Side-chain swaps in an antibody Fv modelled against RecX

The target was the recombination regulator RecX from Betaproteobacteria: MSALRDKLLNLLARREYSRAELWQRLVRETTGEVEQQQLAALLDDYQARGWLSDRRFAQAWVNSHLRRHGSLRLRQDLAQRGVSREDIAEALAELPDELSRAREVWQRKFGQLPQDQKEYAKQMRFLASRGFAFDIAQQVLKPPRE

The starting Fv, with its heavy chain (HC) and light chain (LC) each numbered sequentially, was: VH: DVQLQESGPSLVKPSQTLSLTCSVTGDSITSGFWSWIRKFPGNRLEYMGYVLDIDGGEYNPSLKSRISITRDTSKNQYYLDLNSVTTEDTATYYCANSSYFYWGQGTLVTVSA VL: DIVLTQSPATLSVTPGNSVSLSCRASQSVDDELHWYQQKSHESPRLLIKFASTLESGIPSRFSGSGSGTDFTLSINSVETEDFGMYFCQQDDDWPLTFGGGTKLEIK

This is the structural model for those sequences.
Amino acid sequence: MSALRDKLLNLLARREYSRAELWQRLVRETTGEVEQQQLAALLDDYQARGWLSDRRFAQAWVNSHLRRHGSLRLRQDLAQRGVSREDIAEALAELPDELSRAREVWQRKFGQLPQDQKEYAKQMRFLASRGFAFDIAQQVLKPPRE
Amino acid sequence: DVQLQESGPSLVKPSQTLSLTCSVTGDSITSGFWSWIRKFPGNRLEYMGYVLDIDGGEYNPSLKSRISITRDTSKNQYYLDLNSVTTEDTATYYCANSSYFYWGQGTLVTVSA
Amino acid sequence: DIVLTQSPATLSVTPGNSVSLSCRASQSVDDELHWYQQKSHESPRLLIKFASTLESGIPSRFSGSGSGTDFTLSINSVETEDFGMYFCQQDDDWPLTFGGGTKLEIK
């Protein structure tokens, strides 16, 4: 347990983690069910003290990825790391305009609007895979006339 | 939680049309890239084609006269039709969403007399 | 068509050791290169997208590098569940294509 506690403190000193991330990383070093229960209690204690926070983890994640990924990707990433729907929604509520972020990502990668169906599909695949919604990607690639 | 599930025959005779259905839950097929991919014996993977919104999409040139990918948004399903099959079309067929990298579990289709 | 050449075709490794798998494209695909793992009787599982972005839920012992024509998947300290087939896939030009695969097996 003291080795697990030291490792936990070292990880948290470097960056924010979700509870689920720490569980996944540390549970492999436990032996048996008793030690796993002790790890769970340790994580609960750190949450109660505010040293471990899914809310802070979600904000840090969004801040470090918002220039490369759309909201759908950010939501998926946070959910897979065990962040609650409420904390995800809160973290995403502060995002800058989604269309503006999509245009910035598009500008860095392509910079030229698609000239045929083949290029349109390629650029759509890229924006969608970065987590931008279809309607947002569509506005980037086929901007409406005035 | 998105899931894709292939369904259709496991055995088809040469010269017939292979028809498969992909049932999608957890997301709408009205937008995005909805694809068919197959894996031959010997572990070779082939991207067969996709549909995008409206009737937009692309088919692999190796299949383009034989393949059709269509969808029914009211059932949230999309389909593969591969005409005039031969034993060389024996493969495991996967439906997939290529934008978000979701895959179905795959269905083995054997083409045999 | 863009041809992806994977090497080696088979790689035998003792669990705990590290390995690198190669994927070489016949023309530049920029960073539009993805890595999949496939175990027997399972669907392909995405590991790395866009050459180096680790997919959610994939262990950090997996990493990807490269751009243009030369790409590498690295597995640090291979575990027994890592054995199976590995495929690269390019998403730069139509038709989208896969490499021939590398089989990772226990030594």

All structures and binding changes here came from computational prediction, and none was measured.

The first variant carried LC Thr53Glu, in CDR-L2, and ranked better than the starting design. The starting Fv had no reliable placement on RecX, so the threonine's contacts were unknown. The glutamate formed salt bridges with target Arg68 and Arg130 and a hydrogen bond to target His69. A carboxylate facing this basic patch probably gave the Fv an anchor, and the variant became the running best.

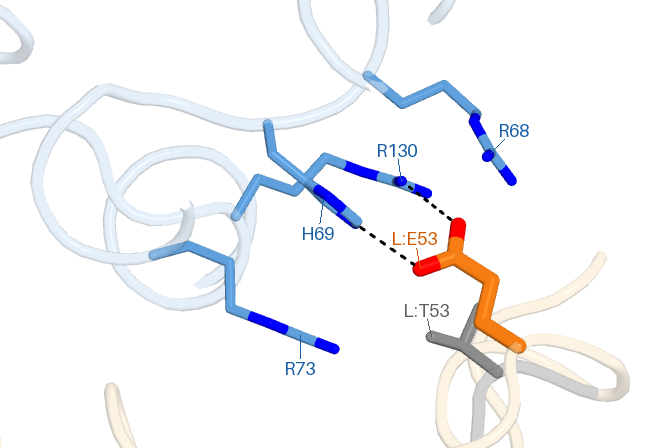
LC Thr53Glu is shown with target Arg68, His69, Arg73 and Arg130, with the old side chain in gray, the new one in orange and target residues in blue. Each close-up shows one of several predicted models, with close polar atoms joined by dashes; the text goes by what most predictions agree on, which may be fewer bonds.

LC Ser52Asp, one position earlier in the same loop, left the ranking about unchanged. Neither serine nor aspartate kept a consistent contact with RecX, so the added charge apparently had no partner in this model. The running best kept its serine.

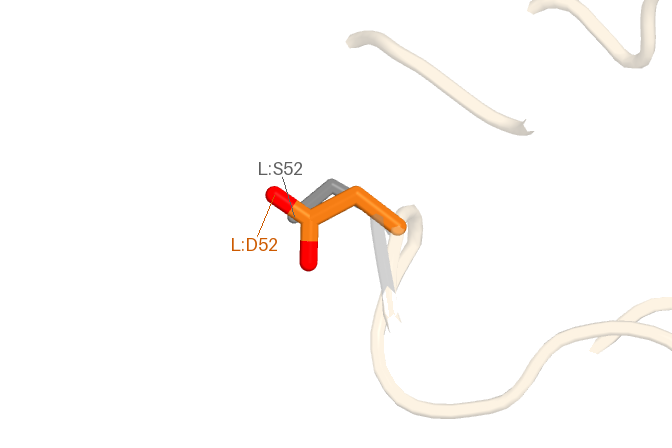
LC Ser52Asp is shown with no target residue near enough to draw.

HC Phe33Ile, HC Tyr100Trp and LC Asp93Glu together gave a predicted gain. In CDR-H1, the phenylalanine had rested against target Met124, Arg125 and Phe134, and the smaller isoleucine kept Met124 and Arg125. In CDR-H3, tryptophan retained the tyrosine's contact with target Leu72 and extended to Gly131, plausibly because its larger ring covered more surface. Neither acid at LC position 93 engaged RecX consistently. Elsewhere, HC Tyr50 met target Ala121, while HC Leu52 left target Phe134. No single swap could be credited, and all three were carried forward.

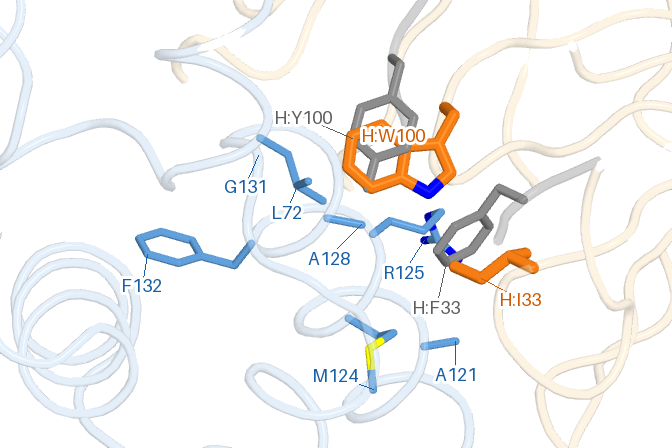
HC Tyr100Trp and HC Phe33Ile are shown with target residues including Leu72, Met124, Arg125 and Gly131.

With LC Glu32Lys, in CDR-L1, the Fv was predicted to bind worse than the running best. The glutamate had lain against target Lys109 and formed a salt bridge with it. The new lysine touched target Lys122 but put a positive charge near Lys109, and this exchange of attraction for repulsion was the likely cause. HC Trp100 also traded target Leu72 and Gly131 for Arg125. The swap was dropped.

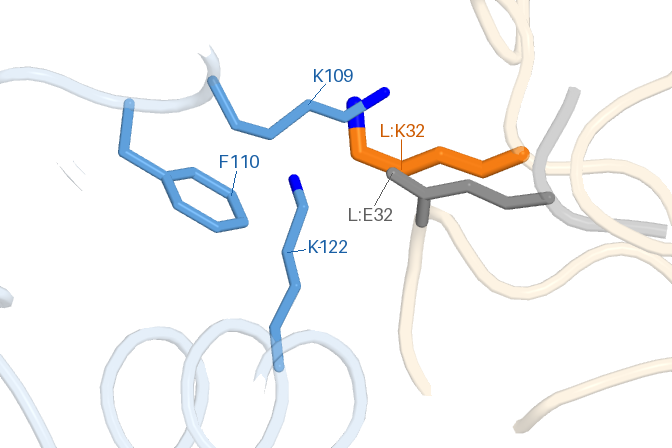
LC Glu32Lys is shown with target Lys109, Phe110 and Lys122.

The pair HC Asp53Ser and LC Asp91Ser was predicted to stabilize the complex. HC Asp53, in CDR-H2, had sat against target Phe134, and LC Asp91, in CDR-L3, had formed a salt bridge with target Arg125. Each serine only grazed the former partner. The Fv shifted, bringing HC Ile33, Tyr50 and Leu52 against target Ala128, Arg125 and Met124, respectively, while HC Ser31, Tyr50 and Glu58 parted from target Phe134, Ala121 and Lys118. Removing a charge beside an aromatic ring, or the repacking itself, may have outweighed the lost salt bridge. Both serines entered the running best without being tested separately.

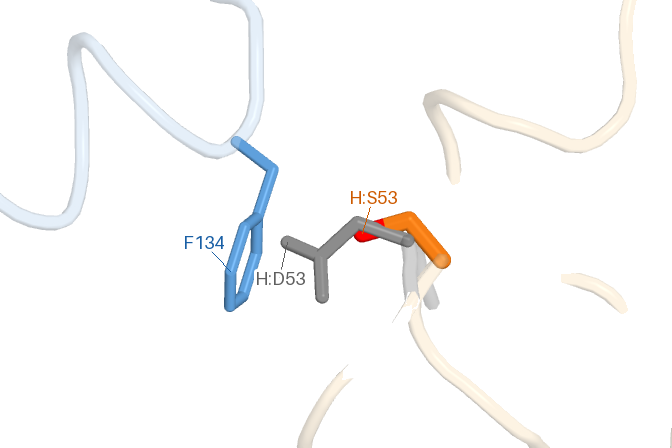
HC Asp53Ser is shown with target Phe134, with the old binder overlaid on the new pose.

A variant combining HC Glu58Leu with the reversion HC Trp100Tyr ranked far worse. The glutamate, in CDR-H2, had touched target Ala121 and paired with the charge of Arg125, whereas leucine merely leaned on target Lys118. The tryptophan had by then covered target Leu72, Arg73, Gln76 and Gly131, while tyrosine reached Leu72 and Ala128. As the Fv moved, LC Asp30 and Glu32 lost their salt bridges to target Lys109 and Arg130, and new packing by LC Phe50 and Leu96 evidently did not compensate. Losing the acid, the broad ring or both could have unsettled the interface. Neither swap was kept.

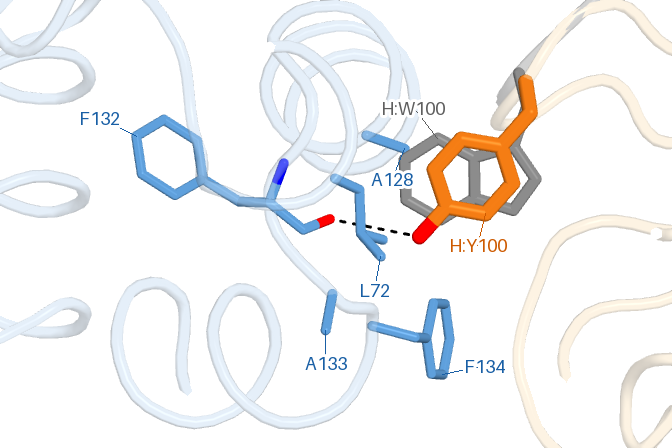
HC Trp100Tyr is shown with target residues including Leu72, Ala128 and Phe134, with the old binder overlaid on the new pose.

HC Ser99Gln, in CDR-H3, was predicted to be helpful. Serine had only brushed target Ala128 and Ser129. Glutamine settled against Ala128 and hydrogen-bonded to its backbone, which suggested that the longer polar side chain spanned a gap that serine could not. In addition, LC Ser56 gained a hydrogen bond to the backbone of target Gln80 and LC Asp92 a salt bridge with target Lys109, although HC Tyr102 lost its packing against target Gln76. This variant became the running best.

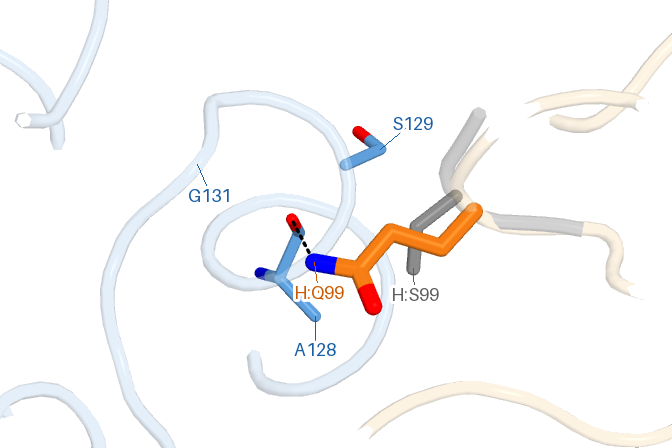
HC Ser99Gln is shown with target Ala128, Ser129 and Gly131.

Combining HC Glu58Trp, HC Gln99Tyr and LC Ser56Leu produced a large predicted loss. The original residues had supplied, in that order, the salt bridge to target Arg125 and the hydrogen bonds to the backbones of target Ala128 and Gln80. With bulkier, more hydrophobic replacements, the Fv could no longer be placed reliably, so there were no new contacts to interpret. The loss of those polar links was a plausible cause, but the blame could not be divided among the swaps. The running best stood.

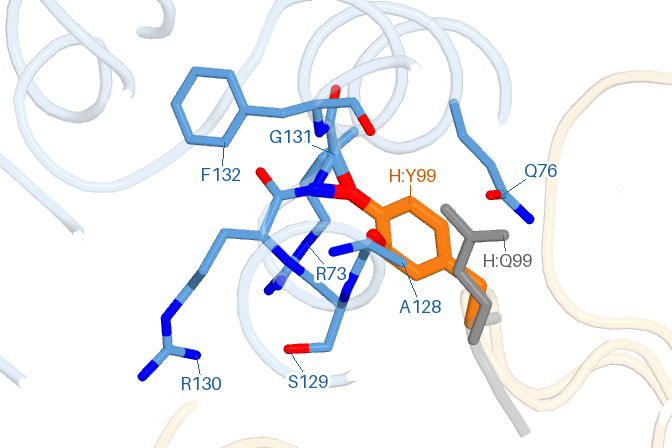
HC Gln99Tyr is shown with target residues including Arg73, Gln76, Ala128 and Ser129.

The adjacent swaps HC Gln99Ile and HC Trp100Gln were predicted to destabilize the complex greatly. Isoleucine, whose side chain cannot hydrogen-bond, gave up target Ala128 and only skimmed Ser129. Glutamine at HC position 100 found no lasting contact where tryptophan had covered target Leu72, Arg73 and Gln76. The Fv shifted, and HC Tyr50 and Tyr102 lost their hydrogen bonds to target Arg125 and Gln76. LC Asp31 and Glu32 gained salt bridges with target Lys109, but these apparently could not replace the contribution of CDR-H3. Both swaps were discarded.

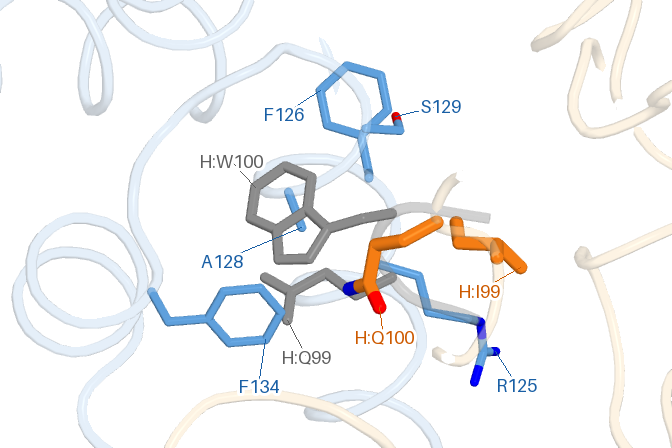
HC Trp100Gln and HC Gln99Ile are shown with target residues including Arg125, Ala128 and Ser129, with the old binder overlaid on the new pose.

LC Glu32Asn was predicted to be harmful. In the running best, this glutamate now formed a salt bridge with target Arg130, while the shorter, neutral asparagine made only glancing contact with target Lys109 and Arg130. LC Phe50 gained packing against target Ser129 and LC Arg61 moved away from the like charge of target Arg28, seemingly too little to compensate. Taken with the earlier lysine, the result suggested that the negative charge itself mattered here. The glutamate stayed.

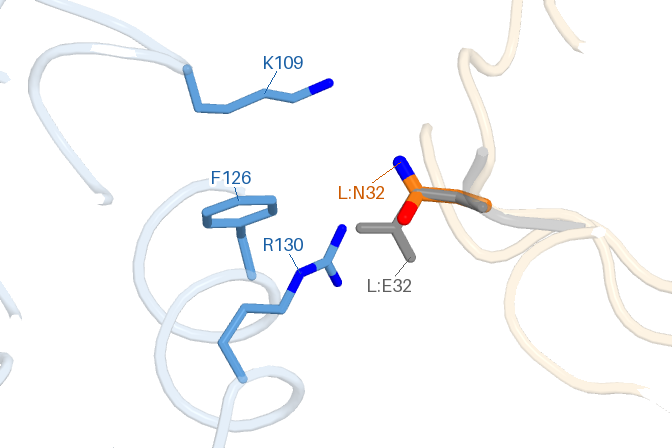
LC Glu32Asn is shown with target Lys109, Phe126 and Arg130.

With HC Asp55Thr and HC Gly56Val, both in CDR-H2, the Fv was predicted to bind better. The aspartate had scarcely reached target Gln138, and the glycine had no consistent contact. Threonine made a backbone hydrogen bond with target Gln117, and valine lay against target Tyr120, Ala121 and Met124. A small branched hydrophobe probably suited this largely nonpolar stretch of helix, though its share could not be separated from the threonine's. Both were carried forward.

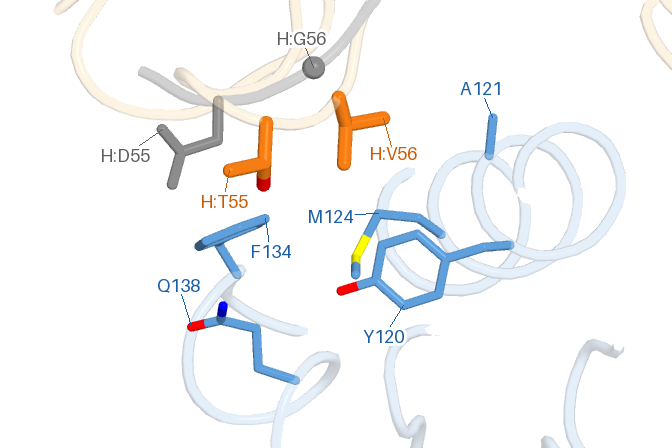
HC Gly56Val and HC Asp55Thr are shown with target residues including Tyr120, Ala121, Met124 and Gln138.

A variant with LC Glu32Asp, LC Phe50Gln and the reversion LC Ser91Asp ranked about level with the running best. LC Asp32 kept the salt bridge to target Arg130 and added one to Lys109, consistent with a preference for an acid there. LC Gln50 replaced the ring's packing against target Arg73 and Arg130 with a hydrogen bond to Arg73. LC Asp91 made a backbone hydrogen bond with target Arg125, which serine had hardly touched. Meanwhile, LC Asp92 lost its own such bond, and both it and LC Glu93 lost contact with target Lys122. Gains and losses may have cancelled, and none of the swaps was adopted.

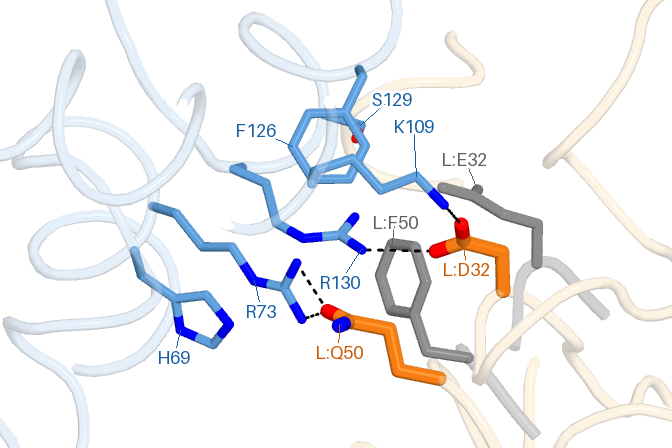
LC Phe50Gln and LC Glu32Asp are shown with target residues including Arg73, Lys109 and Arg130.

LC Trp94Phe, in CDR-L3, was predicted to be harmless but no improvement. Tryptophan had made only marginal contact with target Lys118 and Arg125, and phenylalanine made a backbone hydrogen bond with Lys118. Neither ring packed substantially against RecX, which may explain why ring size mattered little. The running best kept the tryptophan.

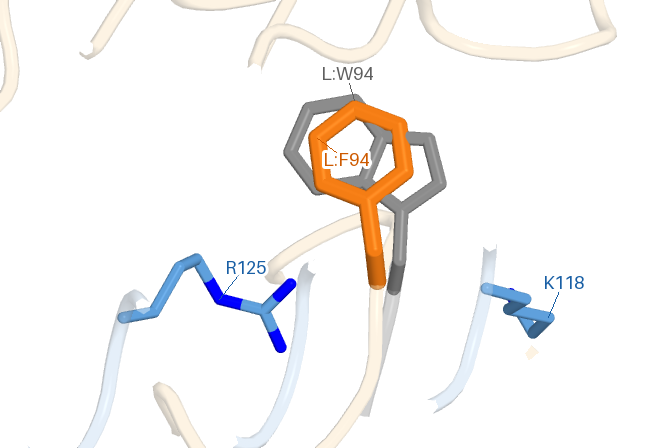
LC Trp94Phe is shown with target Lys118 and Arg125.

LC Ser52Asp, tried again on the current running best, ranked better. The serine still had no regular partner, but this time the aspartate formed a salt bridge with target Arg68. HC Gln99 gained a backbone hydrogen bond with target Arg73, and LC Glu32 met target Phe126. Against that, LC Glu53 and Asp92 lost salt bridges to target Arg73 and Lys122, and LC Lys49 approached the like charge of target Arg81. The intervening swaps had probably brought the loop within reach of Arg68, giving a once neutral swap something to pair with. It was kept.

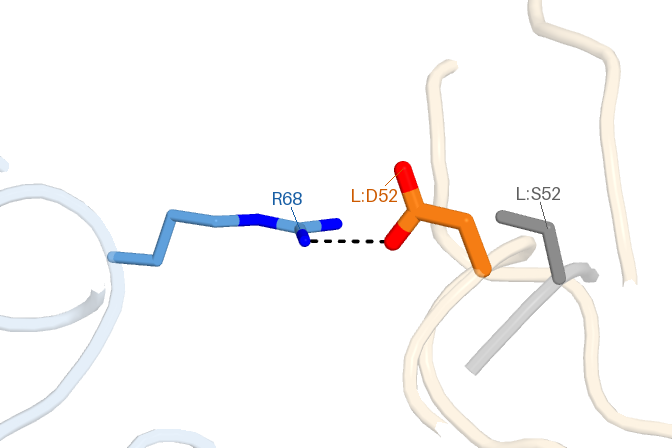
LC Ser52Asp is shown with target Arg68.

That variant was the best overall, ranking far better than the start and having a confidently modelled interface. It carried HC Phe33Ile, Asp53Ser, Asp55Thr, Gly56Val, Ser99Gln and Tyr100Trp, along with LC Ser52Asp, Thr53Glu, Asp91Ser and Asp93Glu.

Its sequence was: VH: DVQLQESGPSLVKPSQTLSLTCSVTGDSITSGIWSWIRKFPGNRLEYMGYVLSITVGEYNPSLKSRISITRDTSKNQYYLDLNSVTTEDTATYYCANSQWFYWGQGTLVTVSA VL: DIVLTQSPATLSVTPGNSVSLSCRASQSVDDELHWYQQKSHESPRLLIKFADELESGIPSRFSGSGSGTDFTLSINSVETEDFGMYFCQQSDEWPLTFGGGTKLEIK

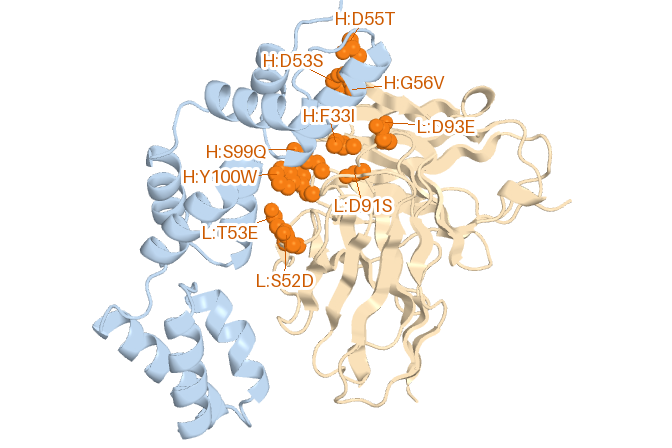
The whole final complex is shown with RecX in pale blue, the Fv in pale orange and the side chains that differ from the start as orange spheres.

Overall, the predictions favored acidic LC loops facing the basic residues of RecX. LC Asp31, Asp52 and Glu53 paired with target Arg68, LC Asp31 and Glu32 with Arg130, and LC Asp30 and Asp92 with Lys109. On the HC, they favored a long hydrogen-bond donor at position 99, reaching the backbone of target Ala128. With support only from combined swaps, they also favored a broad aromatic at HC 100 against target Leu72, Arg73 and Gln76, an acid at HC 58 for target Arg125, and a small hydrophobe at HC 56 against target Tyr120 and Ala121.

The predictions disfavored removing or reversing the charge at LC 32, and combinations that made HC 58 or 99 more hydrophobic, with or without a smaller residue at HC 100. Acids were not favored everywhere, since serines at HC 53 and LC 91 together ranked above aspartates, and LC Asp52 was a predicted gain only once it reached an arginine.